An aspartate on a loop of the target, a class I SAM-dependent methyltransferase from Hyphomicrobiales, was a meeting point for the heavy-chain CDRs of the starting antibody Fv. All structures and binding outcomes here were predicted computationally, and none was measured in an assay.

Target sequence: MPASYFEERYRQDIDPWGFRTSAYEREKYDRTLSALTRAHYDRILEVGCSIGVLTARLAQRGGQLLAIDASRTALEAARKDAPPNVAFEECVLPTEFPDGAFDLIVLSEVLYYFSRADLLSVAENCCRVLAPDGEIVLCHWLGATDYPLRGTEASDAFAYAVVKRVPARRILRDEVYRLERLSA

Starting Fv: VH: EVQLVQSGAEVKKPGSSVKVSCKASGGKFLLDKISWVRQAPGQGLEWMGGIAVAYGTTNYAQKFQGRVTITADESTSTAYMELSSLRSEDTAVYYCARGEIRRRPSENALDSWGQGTLVTVSS VL: NFMLTQPHSVSESPGKTVTISCTRSSGSIGSSYVYWYQQRPGSAPTTVIYRNNKRPSGVPDRFSGSIDSSSNSASLTISGLKTEDEADYYCQSVDNSVGYVVFGGGTKLTVL

Structure prediction before any mutation:
Amino acid sequence: MPASYFEERYRQDIDPWGFRTSAYEREKYDRTLSALTRAHYDRILEVGCSIGVLTARLAQRGGQLLAIDASRTALEAARKDAPPNVAFEECVLPTEFPDGAFDLIVLSEVLYYFSRADLLSVAENCCRVLAPDGEIVLCHWLGATDYPLRGTEASDAFAYAVVKRVPARRILRDEVYRLERLSA
Amino acid sequence: EVQLVQSGAEVKKPGSSVKVSCKASGGKFLLDKISWVRQAPGQGLEWMGGIAVAYGTTNYAQKFQGRVTITADESTSTAYMELSSLRSEDTAVYYCARGEIRRRPSENALDSWGQGTLVTVSS
Amino acid sequence: NFMLTQPHSVSESPGKTVTISCTRSSGSIGSSYVYWYQQRPGSAPTTVIYRNNKRPSGVPDRFSGSIDSSSNSASLTISGLKTEDEADYYCQSVDNSVGYVVFGGGTKLTVL
């Protein structure tokens, strides 16, 4: 369901959430980048990259970046302007999760689309591919959604599910959207 | 272009229930959020609740919580609103309206409206 | 929860300009998009402005929308008034914390 839903949305409107032109989204991306503890990461994983707007910003902070999304149409758009250190992969989560070792994993505006069970599976996969001393950054809208979860429910469930691996939770913003960092 | 066609007018007694249907055509019902809005005679528009078809998630206005049930049947592209424990002040025209599901509800327009269903509650 | 307040009625002559206000009682008007609907007698509403200031296809460019943060209000402006513009107009927004749709009380526009 989620994959076909997102693909149809992107076919109708390549930027259905206004990522390229929204001042709100731009401010949120600035804060997300300022939340990173290192100037540079060896390998970054971005989960739910859409058309690659945040991806382009994250690429400046990484040696390599893997960006994943379920929508082929969104990924085709993302590839057109992609920095050379970015690879894109079509993944229908939770079952099609990439392998590797990432010292930064970013999940922005993605978790509330999952059922609670699928969210827990995604969390397990993030733990599996997180490098030693790696960190996870979450950024999610806190208001009402039309999706299975609210941002508060989703972020709390994720943080609890990964607590054995990344117990240090820093909530850096908790108004309108929640921005948080999870680390060892 | 989405079109919404509602079931016909109903006359009901106090204490009973009414179930109004709203059939969608011309779009992708899976992508729709269907809202129900009523308008009492000579009064303004009042939102009752809505359903995101793809996820089956509902949201009801506080005033109607416990009395309203909104459902959707994807196989027939039809949404339903059931209002129970009817009172005379529930006499109104009931509209269904749709917008596409968005990340934030504030981003949704009600961009197509049904023709309205008059429900008269009288003893 | 917040309310949206509109004047009960406004009137103006053909060819002139009218502005219909929509004032939000609590929280910022800018925290959520504002929509405007036109309703003629006996008909369902139709959208004339979405997301503050955008027009659907088929809506004349003499219809415009704006936001004023200082008065915590939105406005629908109709220039070059025509007799066919005579209708009820509703503003609408959403309480983002609970997802409730909120309508203004409506404004009857009379074109004299």
């Amino acid at each position: 369901m989620p994959a076909s839903y997102f693909e149809e949305r992107y076919r109708q409107d390549i930027d259905p959430w206004g990522f390229r032109t929204s001042a709100y989204e731009r401010e949120k991306y600035d804060r997300t980048l300022s939340a990173l503890t290192r100037a540079h990461y060896d390998r970054i994983l971005e989960v739910g990259c859409s058309i690659g707007v945040l991806t382009a910003r994250l690429a400046q902070r990484g040696g390599q970046l893997l960006a994943i999304d379920a929508s082929r149409t969104a990924l085709e758009a993302a590839r057109k302007d992609a920095p050379p250190n970015v690879a894109f992969e079509e993944c229908v989560l939770p079952t099609e999760f990439p392998d590797g070792a990432f010292d930064l994993i970013v999940l922005s505006e993605v978790l509330y689309y999952f059922s609670r069970a699928d969210l827990l599976s995604v969390a397990e996969n993030c733990c599996r591919v997180l490098a030693p001393d790696g960190e996870i950054v979450l950024c999610h809208w806190l208001g009402a959604t039309d999706y299975p979860l609210r941002g508060t429910e989703a972020s709390d469930a994720f943080a609890y599910a990964v607590v054995k691996r990344v117990p240090a939770r820093r909530i850096l913003r908790d108004e309108v959207y929640r921005l948080e960092r999870l680390s060892a | 272009e989405v079109q919404l066609v509602q079931s016909g007018a109903e006359v009901k007694k106090p204490g009973s229930s009414v179930k109004v249907s709203c059939k969608a055509s011309g779009g992708k019902f899976l992508l729709d959020k269907i809202s129900w809005v009523r308008q009492a005679p000579g009064q303004g528009l009042e939102w009752m609740g809505g359903i995101a078809v793809a996820y089956g998630t509902t949201n009801y206005a506080q005033k109607f919580q416990g009395r309203v049930t909104i459902t959707a049947d994807e196989s027939t592209s039809t949404a339903y609103m059931e209002l129970s424990s009817l009172r005379s002040e529930d006499t109104a025209v009931y509209y269904c309206a749709r917008g596409e599901i968005r990340r934030r509800p504030s981003e949704n327009a009600l961009d197509s409206w049904g023709q309205g269903t008059l429900v008269t509650v009288s003893s | 929860n917040f309310m949206l307040t509109q004047p009960h009625s406004v009137s103006e002559s053909p060819g002139k300009t009218v502005t219909i206000s929509c004032t939000r009682s609590s929280g910022s008007i800018g925290s959520s998009y504002v929509y405007w609907y036109q309703q003629r007698p006996g008909s369902a509403p139709t959208t004339v402005i979405y997301r503050n200031n955008k027009r659907p296809s088929g809506v004349p460019d003499r219809f415009s929308g704006s936001i004023d943060s200082s008065s915590n209000s939105a406005s629908l402006t109709i220039s070059g008034l025509k007799t066919e513009d005579e209708a009820d107009y509703y503003c609408q927004s959403v309480d983002n914390s609970v997802g409730y749709v909120v309508f203004g009380g409506g404004t009857k526009l009379t074109v004299l």

Numbering runs sequentially along each chain. Binder residues are marked heavy-chain or light-chain, and the rest belong to the target.

## Round 1: light-chain 98

Threonine went in place of light-chain Val98, which only grazed Ala144. With this mutation, predicted affinity rose, and the variant became the incumbent. Threonine brushed both Ala144 and Arg150, and heavy-chain Tyr55 picked up Pro2. A hydroxyl may suit this polar edge, though such light contacts explain little.

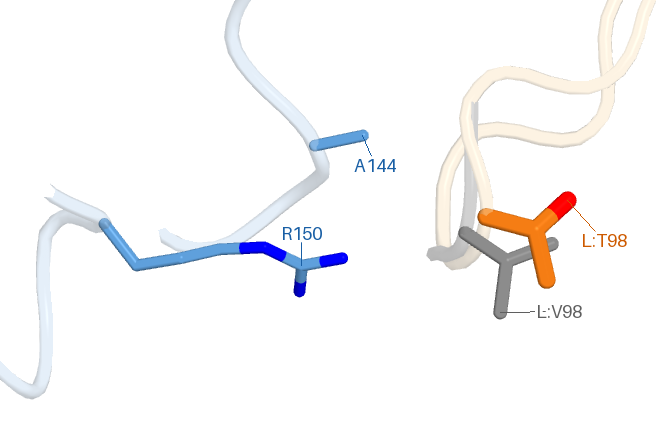
Threonine (orange) in place of light-chain Val98 (gray), with target Ala144 and Arg150 (blue). Dashes in these pictures mark polar contacts in a single prediction; only those that persist from model to model count as bonds in the text.

## Round 2: heavy-chain 103

Tyrosine replaced heavy-chain Arg103, which lay against Trp17, Phe19, Glu109 and Tyr112 and formed a salt bridge with Glu25. Modelled complex formation seemed unaffected, so the incumbent stayed. The tyrosine hydrogen-bonded to Glu25 and traded Phe19 for Trp141 and Tyr147, perhaps making up in aromatic packing what it lost in charge.

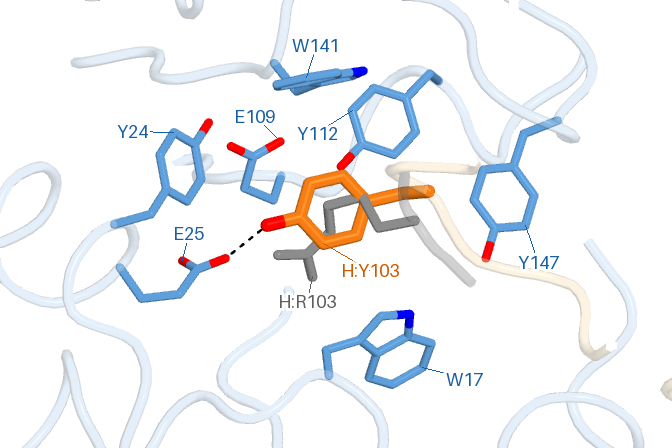
Tyrosine in place of heavy-chain Arg103, among Trp17, Glu25, Glu109, Tyr112, Trp141 and Tyr147.

## Round 3: heavy-chain 52 and 100

The binder took valine in place of heavy-chain Ala52, which touched Asp146, and tyrosine in place of heavy-chain Glu100, the salt-bridge partner of Arg9. Its predicted grip loosened drastically, and both were dropped. No reliable pose emerged, so crowding at Asp146 and loss of the ion pair remained guesses.

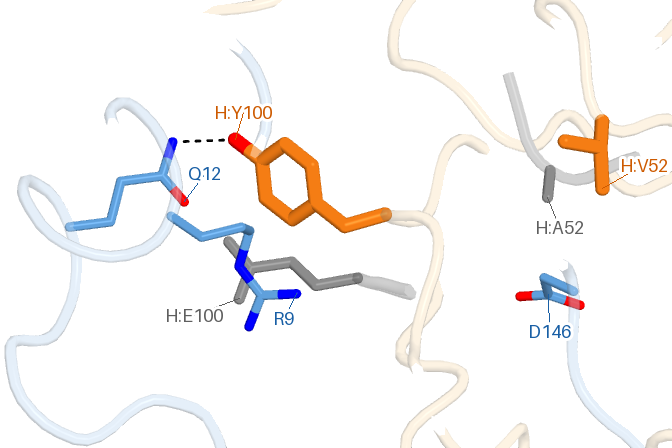
Valine and tyrosine in place of heavy-chain Ala52 and Glu100, with target Arg9, Gln12 and Asp146.

## Round 4: heavy-chain 55 and 102

Phenylalanine replaced heavy-chain Tyr55, which contacted Pro2, Tyr5, Tyr147 and Pro148. Serine replaced heavy-chain Arg102, which sat near Arg9 and hydrogen-bonded to Tyr147 and the Pro16 backbone. Computed affinity rose, and both were carried forward.

The phenylalanine added Tyr113 to its neighbours, while the serine's backbone bonded to Asp146. Better ring burial and relief of repulsion from Arg9 were both plausible, but this round could not separate them.

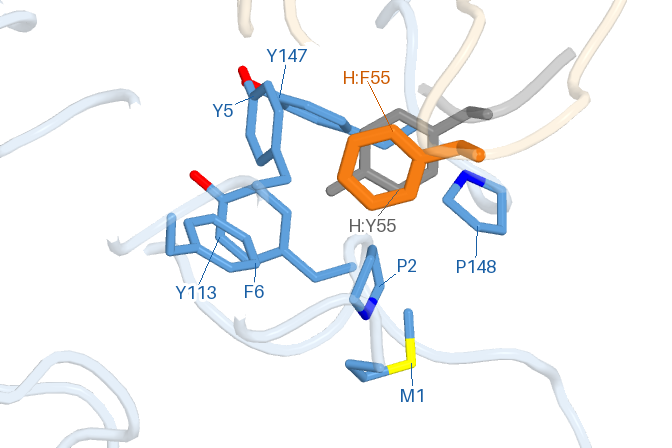
Phenylalanine in place of heavy-chain Tyr55, among Pro2, Tyr5, Tyr113, Tyr147 and Pro148.

## Round 5: heavy-chain 103 and 104

Asparagine replaced heavy-chain Arg103, by now paired with Glu25 and Glu109 in an aromatic pocket, and tryptophan replaced heavy-chain Arg104, which touched Trp141 and hydrogen-bonded to Tyr24. Relative to the incumbent, the pair was predicted to disfavor complex formation and was discarded. Asparagine held only Trp17 and Tyr147, while tryptophan kept the packing without the hydrogen bond. An underfilled pocket was one likely cause, though neither mutation was isolated.

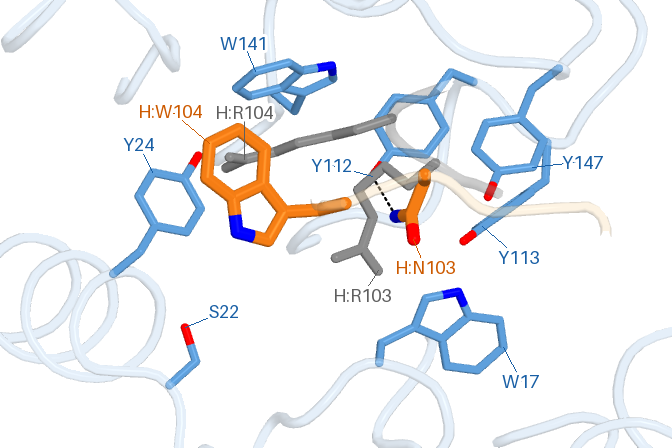
Asparagine and tryptophan in place of heavy-chain Arg103 and Arg104, with target Trp17, Tyr24, Trp141 and Tyr147.

## Round 6: heavy-chain 31

Phenylalanine went in place of heavy-chain Leu31, which rested on a helix at Tyr5, Glu8, Arg9 and Gln12. The modelled grip loosened, so leucine stayed. The ring reached only Tyr5 and Glu8, and neighbouring heavy-chain Leu30 lost Ser4 and Tyr5, suggesting that the bulk unseated the loop.

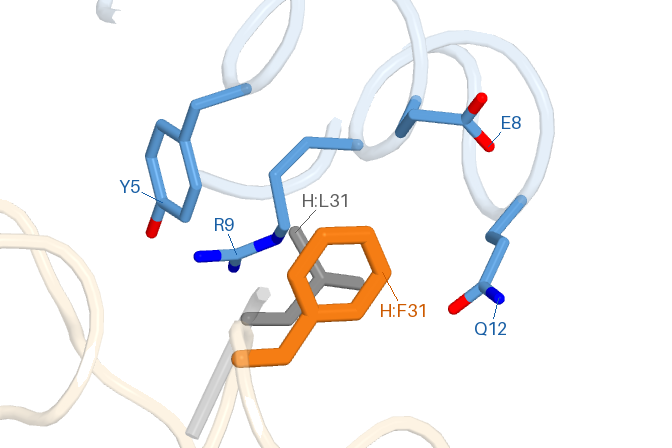
Phenylalanine in place of heavy-chain Leu31, beside Tyr5, Glu8, Arg9 and Gln12.

## Round 7: heavy-chain 55

Isoleucine replaced heavy-chain Phe55, which nestled among Pro2, Tyr5, Tyr113, Tyr147 and Pro148. Predicted affinity fell steeply, and the incumbent stood. Isoleucine touched Met1 but retained only Tyr147 and Pro148. A short, branched side chain probably could not span this patch as a flat ring did.

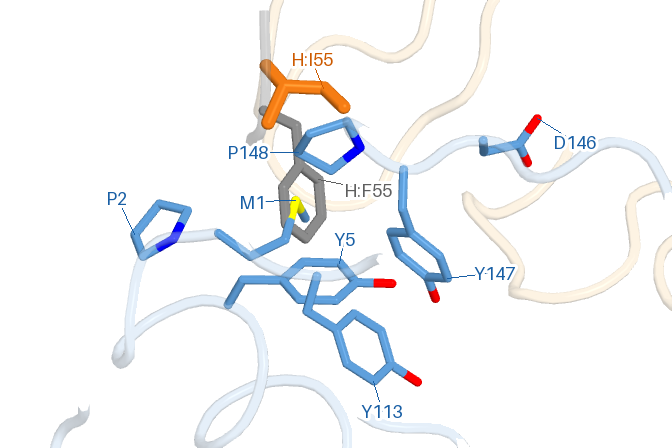
Isoleucine in place of heavy-chain Phe55, with Met1, Pro2, Tyr5, Tyr113, Tyr147 and Pro148.

## Round 8: heavy-chain 31 and 102

Tyrosine replaced heavy-chain Leu31 on the helix, and lysine replaced heavy-chain Ser102, whose backbone held Asp146. In the model, the pair disfavored complex formation and was set aside. Tyrosine preserved leucine's contacts and bonded to the Glu8 backbone, but lysine gave up Asp146 and brought positive charge back beside Arg9. Repulsion, bulk or both may have been responsible.

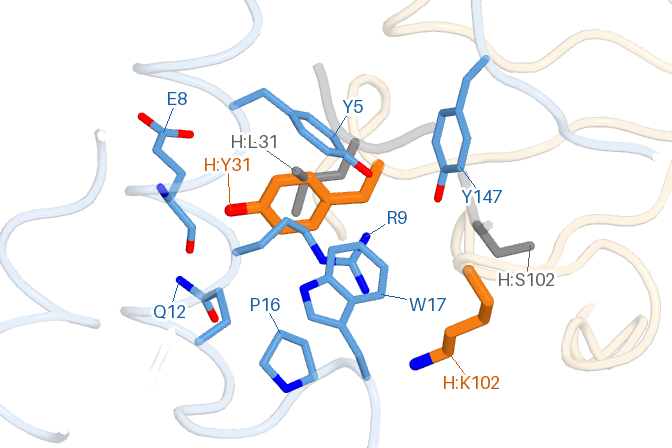
Tyrosine and lysine in place of heavy-chain Leu31 and Ser102, with target Tyr5, Glu8, Arg9, Gln12 and Tyr147.

## Round 9: heavy-chain 28

The binder took isoleucine in place of heavy-chain Lys28, which leaned on Glu8. Its predicted grip stayed much as it was, and the incumbent remained. Isoleucine also met Glu8, suggesting that the lysine's charge contributed little.

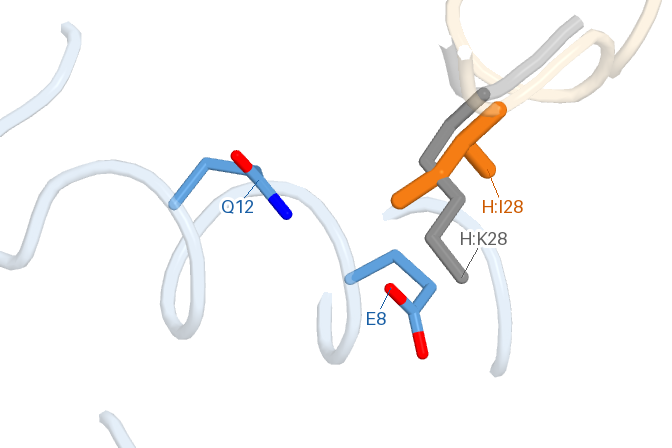
Isoleucine in place of heavy-chain Lys28, near Glu8 and Gln12.

## Round 10: heavy-chain 105

Glycine replaced heavy-chain Pro105, which lay over Ala144 and Thr145. Computed affinity held steady, and proline was retained. Glycine made a backbone hydrogen bond with Ala144, which may have offset the lost packing.

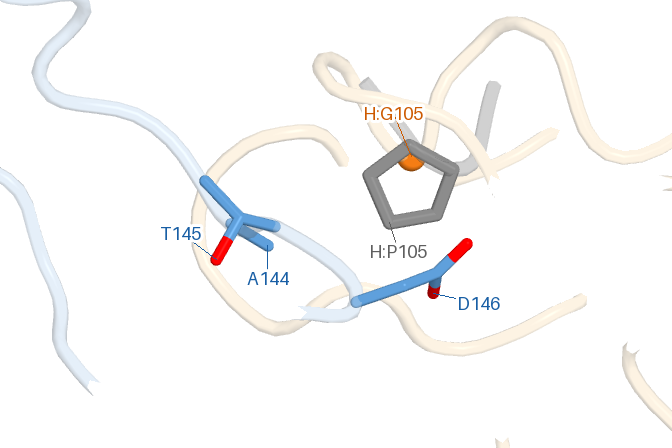
Glycine in place of heavy-chain Pro105, beside Ala144, Thr145 and Asp146.

## Round 11: heavy-chain 31 and 104

Histidine replaced heavy-chain Leu31 against the helix, and isoleucine replaced heavy-chain Arg104 against Tyr24 and Trp141. Together they were predicted to disfavor complex formation, and neither was kept. Histidine lost Arg9 and Gln12, while isoleucine left Tyr24 to sit among Tyr112, Trp141 and Tyr147. The helix losses echoed round 6, though either mutation could have been at fault.

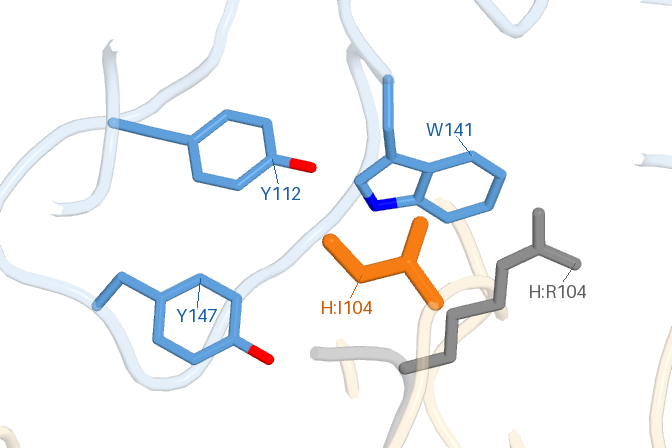
Isoleucine in place of heavy-chain Arg104, with Tyr112, Trp141 and Tyr147, the old binder overlaid on the new pose.

## Round 12: heavy-chain 104

Lysine went in place of heavy-chain Arg104, which touched Trp141 and hydrogen-bonded to Tyr24. The modelled grip was essentially unchanged, and arginine stayed. Lysine contacted only Trp141, so the link to Tyr24 appeared dispensable.

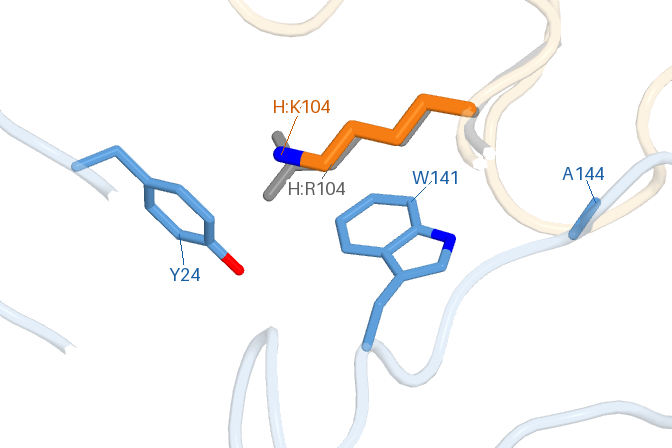
Lysine in place of heavy-chain Arg104, with Tyr24, Trp141 and Ala144.

## Round 13: heavy-chain 31

Alanine replaced heavy-chain Leu31, which spanned the helix face from Tyr5 to Gln12. Predicted affinity fell, leaving the incumbent in place. Alanine merely skimmed Tyr5 and Arg9. Since the ring-bearing variants had also fared worse, leucine's size and shape seemed to matter.

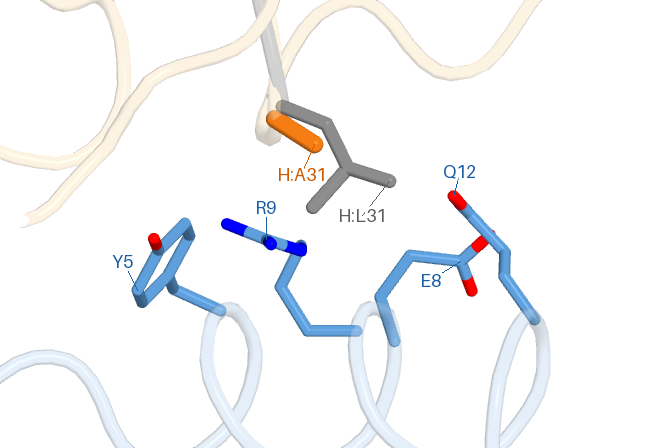
Alanine in place of heavy-chain Leu31, beside Tyr5, Glu8, Arg9 and Gln12.

## Round 14: heavy-chain 30

Isoleucine replaced heavy-chain Leu30, which touched Ser4 and Tyr5. The mutation seemed to leave computed complex formation unaffected and was not adopted. Isoleucine kept Ser4 and exchanged Tyr5 for Glu8, apparently an even trade.

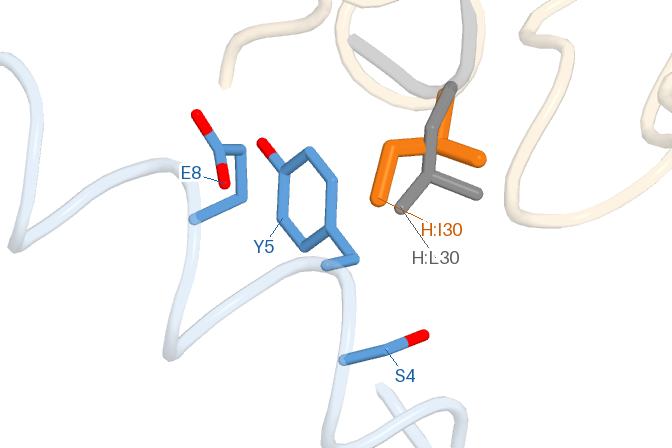
Isoleucine in place of heavy-chain Leu30, with Ser4, Tyr5 and Glu8.

## Round 15: heavy-chain 28 and light-chain 96

The binder took isoleucine in place of heavy-chain Lys28, beside Glu8, and aspartate in place of light-chain Asn96, which touched Trp141 and shared a backbone hydrogen bond with Ala144. Its predicted grip tightened, making this variant the incumbent.

Isoleucine reached Gln12 as well as Glu8, and aspartate kept asparagine's contacts. Isoleucine alone had been neutral, which pointed to the aspartate or the combination, but the contacts offered no clear explanation.

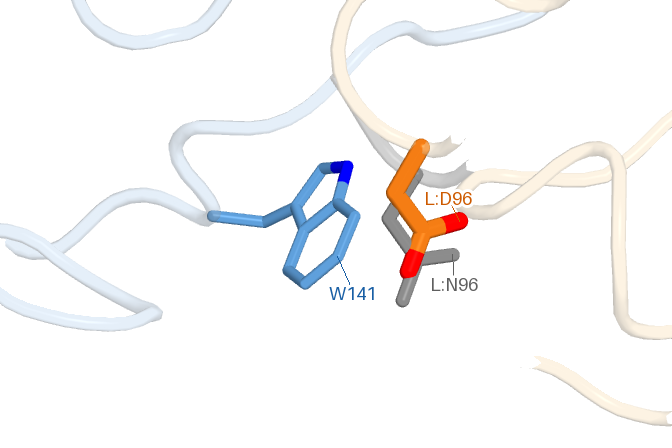
Aspartate in place of light-chain Asn96, with Trp141.

## Round 16: heavy-chain 102

Arginine returned in place of heavy-chain Ser102, the backbone partner of Asp146. Computed affinity fell, so serine stayed. Arginine regained the Pro16 backbone but lost Asp146 and approached Arg9, as lysine had. A long cation probably misplaced the loop, which suggested that serine had contributed in round 4.

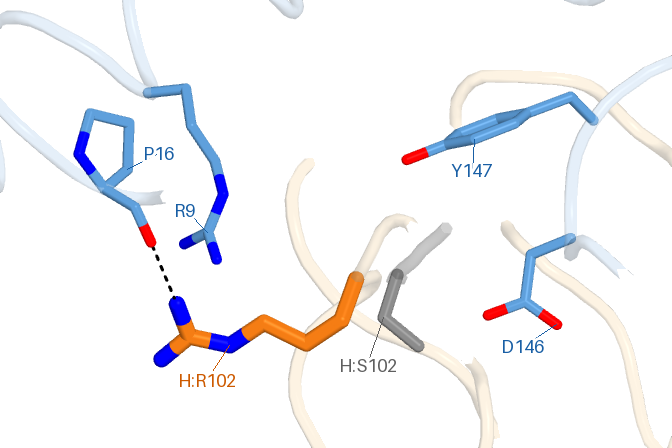
Arginine in place of heavy-chain Ser102, with Arg9, Pro16, Asp146 and Tyr147.

## Round 17: heavy-chain 30

Tyrosine replaced heavy-chain Leu30 against Ser4 and Tyr5. Predicted complex formation seemed no different, and leucine remained. Tyrosine kept those contacts and hydrogen-bonded to Ser4, so the position appeared tolerant of varied bulky side chains.

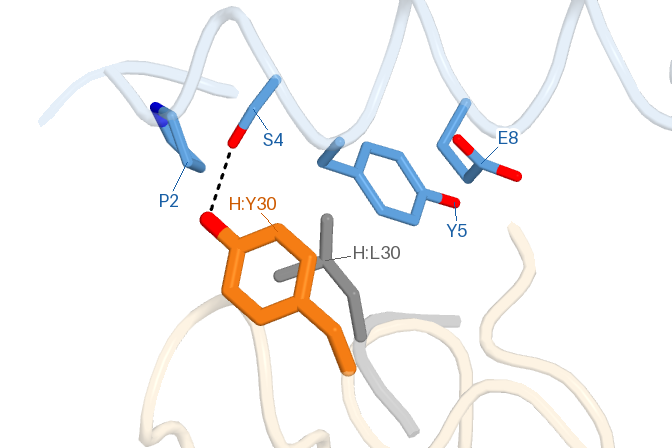
Tyrosine in place of heavy-chain Leu30, with Pro2, Ser4, Tyr5 and Glu8.

## What the predictions favored

The best design came from round 15 and was predicted to bind far better than the start, with moderate confidence in its interface. It carried heavy-chain Ile28, Phe55 and Ser102, and light-chain Asp96 and Thr98.

Final Fv: VH: EVQLVQSGAEVKKPGSSVKVSCKASGGIFLLDKISWVRQAPGQGLEWMGGIAVAFGTTNYAQKFQGRVTITADESTSTAYMELSSLRSEDTAVYYCARGEISRRPSENALDSWGQGTLVTVSS VL: NFMLTQPHSVSESPGKTVTISCTRSSGSIGSSYVYWYQQRPGSAPTTVIYRNNKRPSGVPDRFSGSIDSSSNSASLTISGLKTEDEADYYCQSVDDSTGYVVFGGGTKLTVL

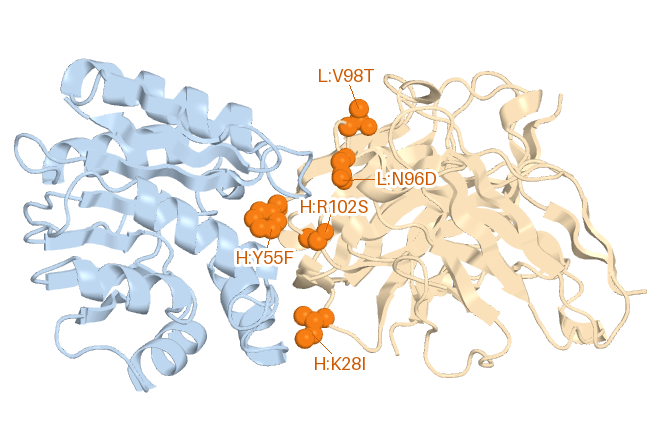
The final complex, with the target pale blue, the binder pale orange and side chains that differ from the start as orange spheres.

The predictions favored an aromatic ring at heavy-chain 55 among the target's prolines and tyrosines, leucine at heavy-chain 31 on the helix, and a small, neutral residue at heavy-chain 102 whose backbone could reach Asp146. Heavy-chain 103 called for a large side chain with a polar tip, arginine or tyrosine, to fill the aromatic pocket and reach Glu25. Light-chain Thr98 helped, as did light-chain Asp96 alongside heavy-chain Ile28, while heavy-chain 30 and 105 tolerated the changes tried.

The predictions argued against a long cation near Arg9, rings or alanine at heavy-chain 31, isoleucine at heavy-chain 55, and the paired change that shortened heavy-chain 103 and put tryptophan next to it. They argued strongly against enlarging heavy-chain Ala52 while removing the salt bridge of heavy-chain Glu100.